# Nanobody substitutions against a plant pentatricopeptide repeat protein

The nanobody covers a mostly helical surface of a pentatricopeptide repeat-containing protein from flowering plants (Mesangiospermae). Leucine, methionine and phenylalanine side chains form a hydrophobic patch there, with lysines and other polar residues alongside. All structures here are computer models, and every effect on binding is predicted by scoring them rather than measured.

Target sequence: MVKKAGKEEHHLWKKRDSAGSGQKALNLVRIVSGLPNEKEAVYGALDKWTAWEAEFPLIATSKALRILGKRKHWIRVIQVAKWMLSKGQGMTMGTFDILLLAFDMDRRVEEAESLWNMILHTHTRSISKRLFSRMISLYCHHDLPDKIIEVFADMEELGVKPDEDTVRKVAHAFQKLGEEEKQKLVLKKYLTRWKYIHLKGERVRVKRDPWDE

Starting nanobody: QVQLVESGGGSVQAGGSLRLSCAASGSRSKIQIGGWFRQAPGKEREGVAALHSFLDVTYYANSVKGRFTVSLDNAKNTVYLQMNSLKPEDTALYYCAANFQVGFDPNPFKAMAYWGQGTQVTVSA

The predicted pose of the binder on its target:
Amino acid sequence: MVKKAGKEEHHLWKKRDSAGSGQKALNLVRIVSGLPNEKEAVYGALDKWTAWEAEFPLIATSKALRILGKRKHWIRVIQVAKWMLSKGQGMTMGTFDILLLAFDMDRRVEEAESLWNMILHTHTRSISKRLFSRMISLYCHHDLPDKIIEVFADMEELGVKPDEDTVRKVAHAFQKLGEEEKQKLVLKKYLTRWKYIHLKGERVRVKRDPWDE
Amino acid sequence: QVQLVESGGGSVQAGGSLRLSCAASGSRSKIQIGGWFRQAPGKEREGVAALHSFLDVTYYANSVKGRFTVSLDNAKNTVYLQMNSLKPEDTALYYCAANFQVGFDPNPFKAMAYWGQGTQVTVSA
């Protein structure tokens, strides 16, 4: 199914895998933007687009996802990314991140959850902090505080240190669930030395009162 | 304990139709890959039809393309096989297979973890 690089292998060819990838990416974006929102139409056009390539154009396709994401064409991000995955390609944290964002923005929470579970199954020990933050943000956006707690539990078990934004979302989730003691504990565990204040509409980090011992 | 329970097998004349069902019980997770295999006497078990729920792709053995349709009802956590235009060579013991935790392998026939006990389909000339 997927074209293999070995068919046209040459030293110069390998060094130029990214050659013309920007133009190929723009061409892909143009093609999918003009198609009906139907799987057969999109997959058929993308299969045709790749039919003559010696190897799967991963760099061009990844650039196309980034362009579609910047243009907020979430349905097209989902279509292209799912197509990449169906070809055994794009199993990277970067592709997963933009696909989860697209599901978030297109309100496809159940599909985001399915993808997350597949990532957990396949990449358990290599899940980036960014993907954990992405998933917690998604559940926060869709007001699912119990799911935030579940993802955070996995994050802690795997030893992935949360950033401050993530900690505050988790603390807010505990508050929404009426778990005030757990809210205080998570803030204490991760945020004991700093707090934010708002100064002229800008968030500024200031040192916490040193008497708290 | 996860169990896959097949139903819908039986005897039918050539040209007829049957619909197989496979309900998953004992799992709180939804089926992510589901499908059907068959084994005729003296032959090896072969993949018949399968789907990858997330990628929304279906796979069919060449011998059944256009005649069989695999589908999934997420609400009932049940996999179906609609078998139309049945032929005597379709006679076999049909097994449901599924997995609830899968990666990104696009070939669902290789990713099955749970198996049913099988239901007999017999097609007479």

Numbering is sequential along each chain and follows no antibody scheme. At the start, binder Phe54 in CDR2 rests against target Lys82, Phe103, Leu115 and Met118, with a backbone hydrogen bond to Lys82. Binder His52 meets target Met118, binder Leu55 meets target Leu85, and binder Asp56 forms a salt bridge with target Lys39. From CDR3, Phe104 lies across target Leu85, Met91, Phe96, Leu115, Met118 and Ile119.

## Methionine in place of Leu55

Methionine in place of Leu55 in CDR2 is predicted to be neutral. The flexible side chain keeps the contact with target Leu85 and adds Ser86, and a backbone hydrogen bond to target Tyr43 appears. These additions bring no clear advantage, so the starting design remains the current lead.

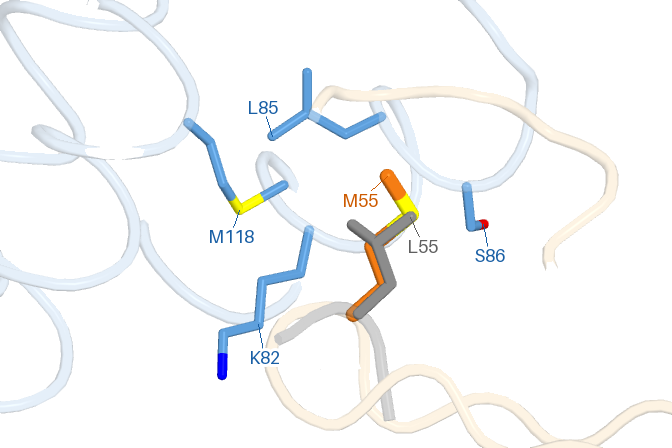
Methionine (orange) in place of binder Leu55 (gray), with target Lys82, Leu85, Ser86 and Met118 in blue. Each close-up shows one of several predicted models, with close polar atoms joined by dashes; the text follows the consensus of the predictions, so the two can differ.

## Glutamate in place of Pro106

With glutamate in place of Pro106 in CDR3, the variant scores level with the current lead. Proline only grazes target Ser86 and Gly88, and the carboxylate finds no lasting partner. The substitution is not kept.

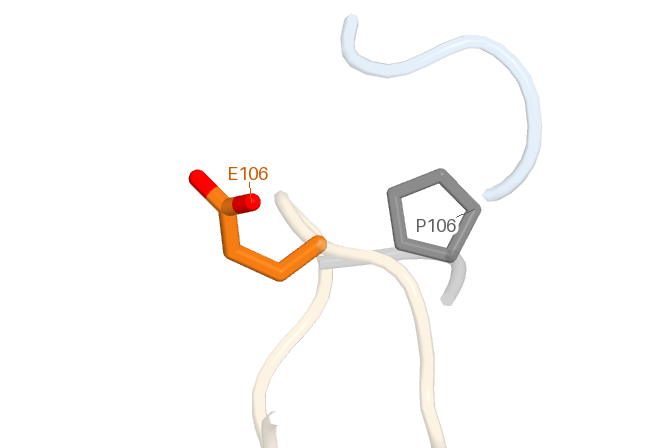
Glutamate in place of binder Pro106, with the old binder laid onto the new pose and no target residue close enough to draw.

## Leucine in place of Gln101, lysine in place of Ala113

Two CDR3 substitutions, leucine in place of Gln101 and lysine in place of Ala113, are together predicted to boost binding. Where glutamine hardly reaches target His121, leucine packs against Asn117, Met118 and His121. Binder Gln32 also gains a hydrogen bond to target Ser114, while binder position 113 has no stable contact before or after.

Added nonpolar packing by leucine is the likelier explanation, but neither substitution is tested alone. Both pass into the current lead.

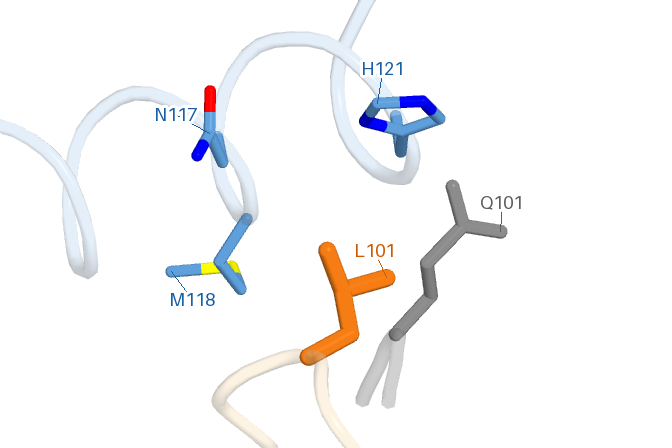
Leucine in place of binder Gln101, beside target Asn117, Met118 and His121.

## Asparagine in place of Phe54, tyrosine in place of Phe104

The variant with asparagine in place of Phe54 and tyrosine in place of Phe104 scores far below the current lead and is dropped. In the lead, binder Phe54 contacts target Lys82, Leu99, Phe103, Glu111 and Leu115, while binder Phe104 covers target Leu85, Met91, Leu115 and Met118. The variant cannot be placed reliably, so its contacts are unknown. Making both positions more polar probably spoils the match to the hydrophobic patch.

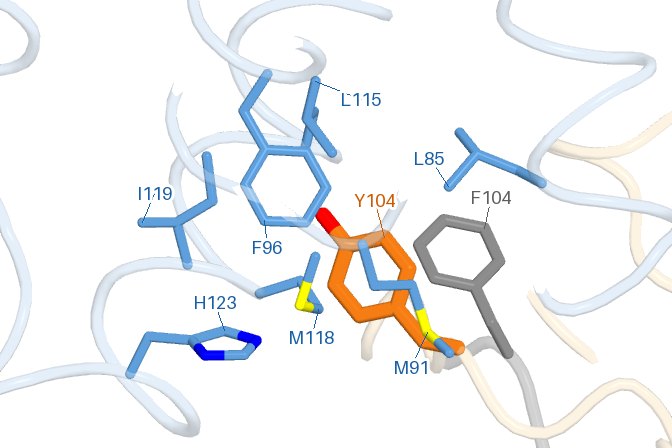
Tyrosine in place of binder Phe104, with the variant laid onto the earlier pose among target residues including Leu85, Met91, Phe96 and Met118.

## Tyrosine in place of Phe104

On its own, tyrosine in place of Phe104 is predicted to destabilize the complex. The ring keeps target Met91 and reaches Thr122 but loses Leu85, Leu115 and Met118, suggesting that it shifts to avoid burying its hydroxyl. New contacts from binder Leu55 and Val57 to target Tyr43 do not compensate, and phenylalanine stays. The setback is smaller than with the preceding pair, implying that Asn54 adds harm there.

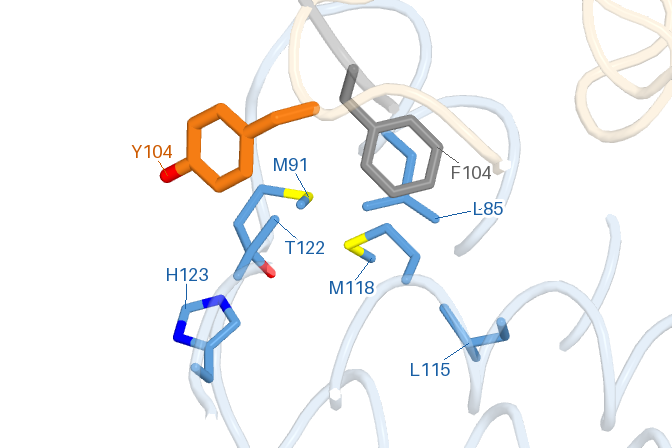
Tyrosine in place of binder Phe104, with target Leu85, Met91, Leu115, Met118, Thr122 and His123.

## Tyrosine in place of Phe54, leucine in place of Val102

Combining tyrosine in place of Phe54 with leucine in place of Val102 is predicted to be neutral. Tyrosine hydrogen-bonds to the backbone of target Glu111 and touches Ser114, but gives up packing against Lys82, Leu99 and Leu115. In CDR3, leucine meets target Ser114 and Met118 just as valine does.

Elsewhere, binder Val57 gains contact with target Tyr43, while the Lys39 salt bridge, Ser114 hydrogen bond and Asn117 contact on the target are lost. Gains and losses may cancel, and neither substitution is retained.

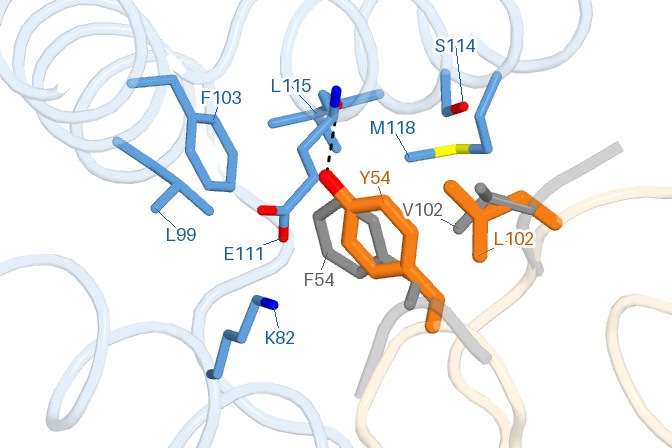
Tyrosine in place of binder Phe54 and leucine in place of Val102, near target residues including Lys82, Glu111, Ser114 and Met118.

## Leucine in place of Pro106

Leucine in place of Pro106 is superior by the score and joins the current lead. Proline has no persistent target contact at this stage, whereas leucine lies against target Lys87, plausibly along the hydrocarbon part of that side chain. This would fit the lack of benefit from polar glutamate, although that was tried in an earlier design. The gain comes despite binder Leu55 losing target Leu85 and binder Asp56 losing its salt bridge to target Lys39.

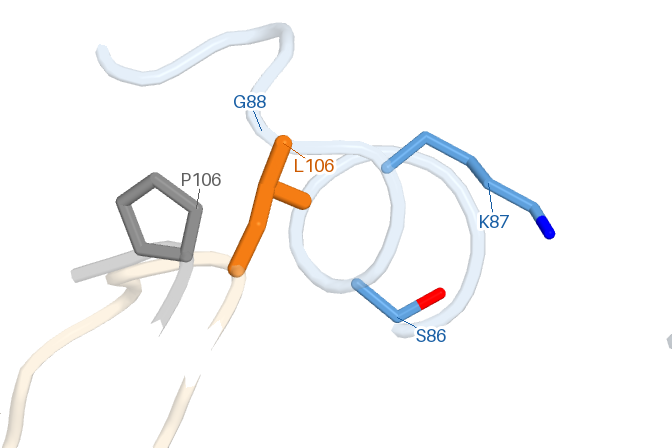
Leucine in place of binder Pro106, next to target Ser86, Lys87 and Gly88.

## Isoleucine in place of Pro108

Isoleucine in place of Pro108 in CDR3 is predicted to stabilize the complex and is carried forward. Neither residue steadily touches the target, so direct contacts do not explain the result. Removing proline's backbone constraint may let the binder settle differently. Binder Gln32 and Phe54 now reach target Met118, and binder Leu55 gains a backbone hydrogen bond to target Tyr43. In exchange, those three residues lose contacts with target Ser114, Glu111 and Lys82, respectively.

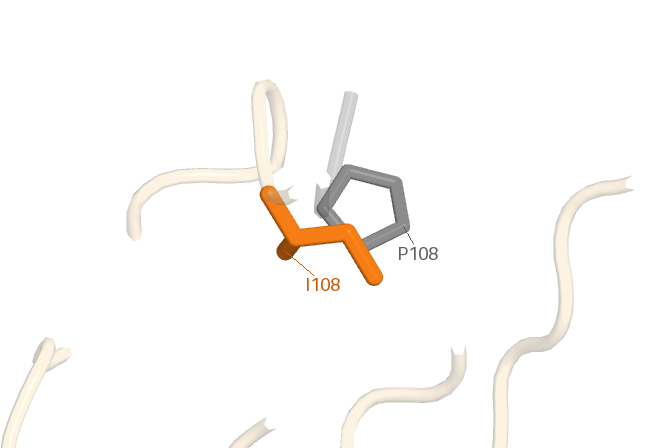
Isoleucine in place of binder Pro108, with no target residue near enough to show.

## Tyrosine in place of Phe54

As a single substitution, tyrosine in place of Phe54 is predicted to diminish binding. It again hydrogen-bonds to the backbone of target Glu111 and packs against Glu111 and Ser114, but this time loses Phe103. Binder Asp56 switches its salt bridge from target Lys82 to Lys39, and binder Leu106 loses target Ser86.

Both Tyr54 variants appear to trade some hydrophobic packing for a polar bond, without net gain. The earlier tie could reflect either the accompanying Leu102 or the different lead. Phe54 is retained.

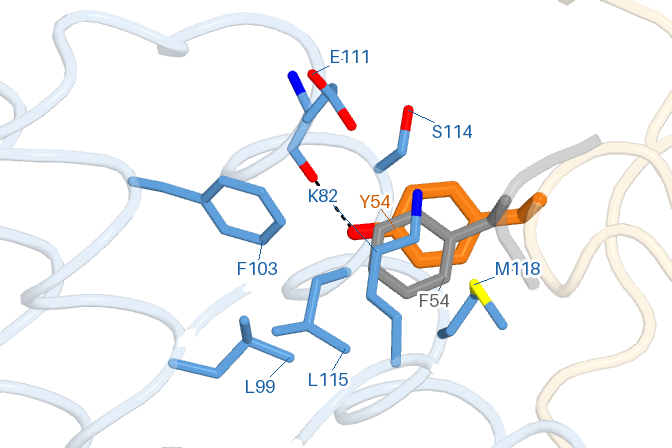
Tyrosine in place of binder Phe54, among target residues including Lys82, Phe103, Glu111 and Ser114.

## Arginine in place of Lys30, isoleucine in place of Val57

Arginine in place of Lys30, paired with isoleucine in place of Val57, leaves the score about unchanged. Position 30 in CDR1 has no steady partner with either side chain. In CDR2, valine brushes target Ser86, and the larger isoleucine adds only a faint contact with Tyr43. The current lead stands.

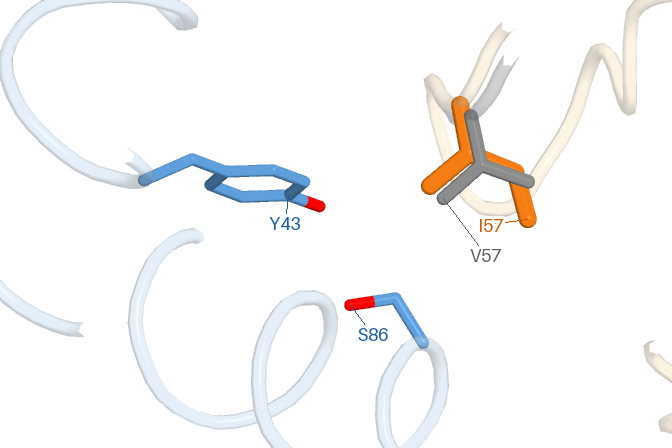
Isoleucine in place of binder Val57, near target Tyr43 and Ser86.

## Methionine in place of Phe54, asparagine in place of Leu55

Methionine in place of Phe54 together with asparagine in place of Leu55 is predicted to be strongly deleterious. In the current lead, these CDR2 neighbors cover target Lys82, Leu85, Phe103, Leu115 and Met118, but the variant yields no trustworthy pose. Losing a rigid ring while making the adjacent residue polar probably undermines that packing. The two effects cannot be separated, and both substitutions are discarded.

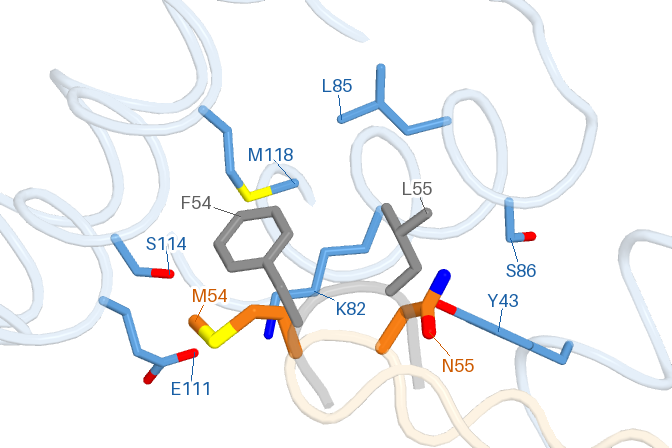
Methionine in place of binder Phe54 and asparagine in place of Leu55, laid onto the earlier pose near target residues including Tyr43, Lys82, Leu85 and Met118.

## Arginine in place of Lys30

Taken alone, arginine in place of Lys30 is predicted to be neutral. It preserves the positive charge and just reaches target Glu110, without a salt bridge, while binder Leu55 picks up target Ser86. Lysine stays.

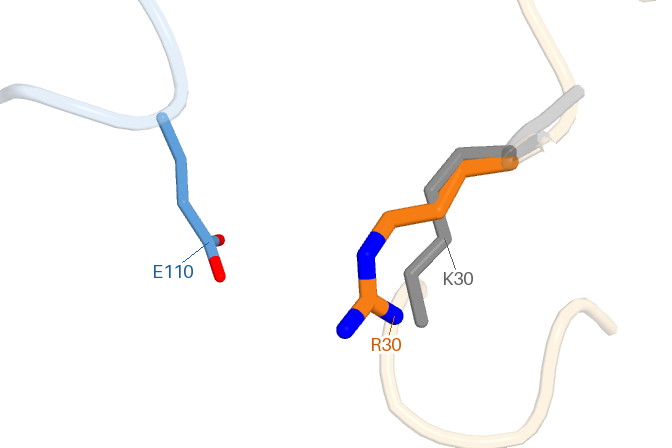
Arginine in place of binder Lys30, with target Glu110.

## Isoleucine in place of Val57

The variant carrying only isoleucine in place of Val57 scores about the same as the current lead and is not adopted. The side chain again skims target Tyr43 as well as Ser86, apparently too lightly for one extra carbon to matter.

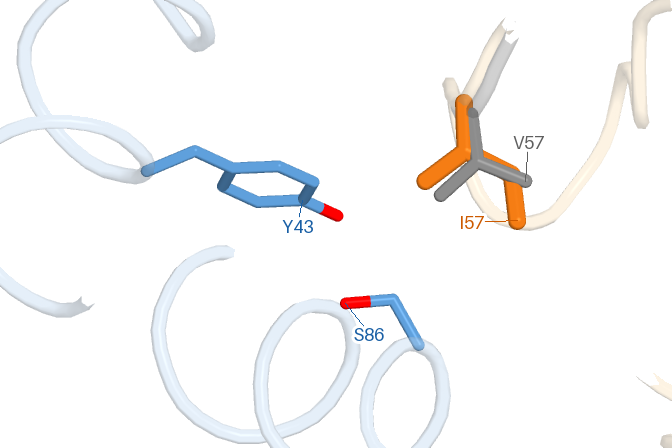
Isoleucine in place of binder Val57, alongside target Tyr43 and Ser86.

## Alanine in place of Gly34

Alanine in place of Gly34 in CDR1 has no clear effect on predicted binding. Neither residue holds a target contact, though binder Leu55 gains one with target Ser86. The added methyl group seems tolerated but is not kept.

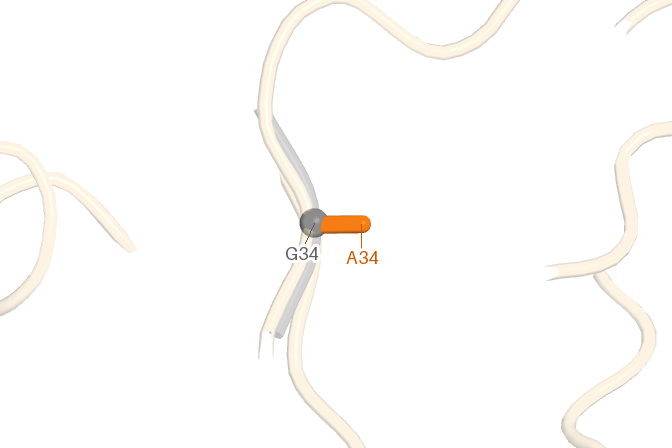
Alanine in place of binder Gly34, with no target residue within drawing range.

## Threonine in place of Leu55

Threonine in place of Leu55 is inferior by the score, so leucine remains. Local contacts do not explain this well, since threonine keeps the backbone hydrogen bond to target Tyr43, still meets Leu85 and adds Ser86. The shorter, polar side chain may alter how the binder sits. Binder His52 gains target Met118, but binder Asp56 loses its salt bridge to target Lys82, and binder Leu106 loses target Ser86.

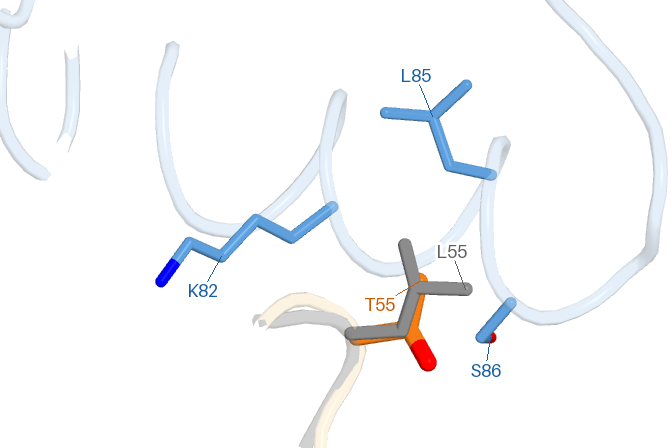
Threonine in place of binder Leu55, with target Lys82, Leu85 and Ser86.

## The final design

The best design combines leucine in place of Gln101, leucine in place of Pro106, isoleucine in place of Pro108 and lysine in place of Ala113. It scores far above the starting nanobody, and its interface is predicted with confidence.

Final sequence: QVQLVESGGGSVQAGGSLRLSCAASGSRSKIQIGGWFRQAPGKEREGVAALHSFLDVTYYANSVKGRFTVSLDNAKNTVYLQMNSLKPEDTALYYCAANFLVGFDLNIFKAMKYWGQGTQVTVSA

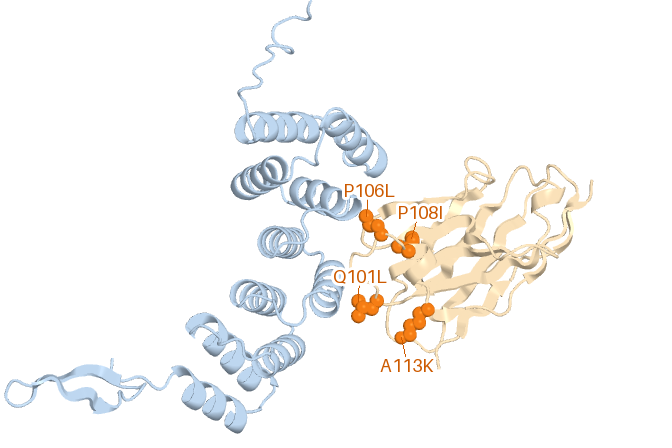
The whole final complex, with the target pale blue, the binder pale orange and side chains that differ from the start as orange spheres.

## What this target wants from a binder

The predictions favor phenylalanine at binder positions 54 and 104, where two rings share the hydrophobic patch around target Leu115 and Met118. Binder position 55 suits a sizable nonpolar side chain against target Leu85, with leucine and methionine about equal. Beside it, Asp56 pairs with a target lysine, though no variant tests its importance.

Around this core, the models favor CDR3 leucines at 101, against target Asn117, Met118 and His121, and at 106, against target Ser86 and Lys87. The evidence for binder Leu101 is shared with Lys113, and Ile108 appears to help indirectly. Conservative substitutions at binder positions 30, 34 and 57 offer little.

The predictions argue against adding polarity to the core, whether as tyrosine at binder position 54 or 104 or as threonine at 55, even when a new hydrogen bond forms. They disfavor most strongly the variants that remove the aromatic ring at 54 while making a second core position more polar.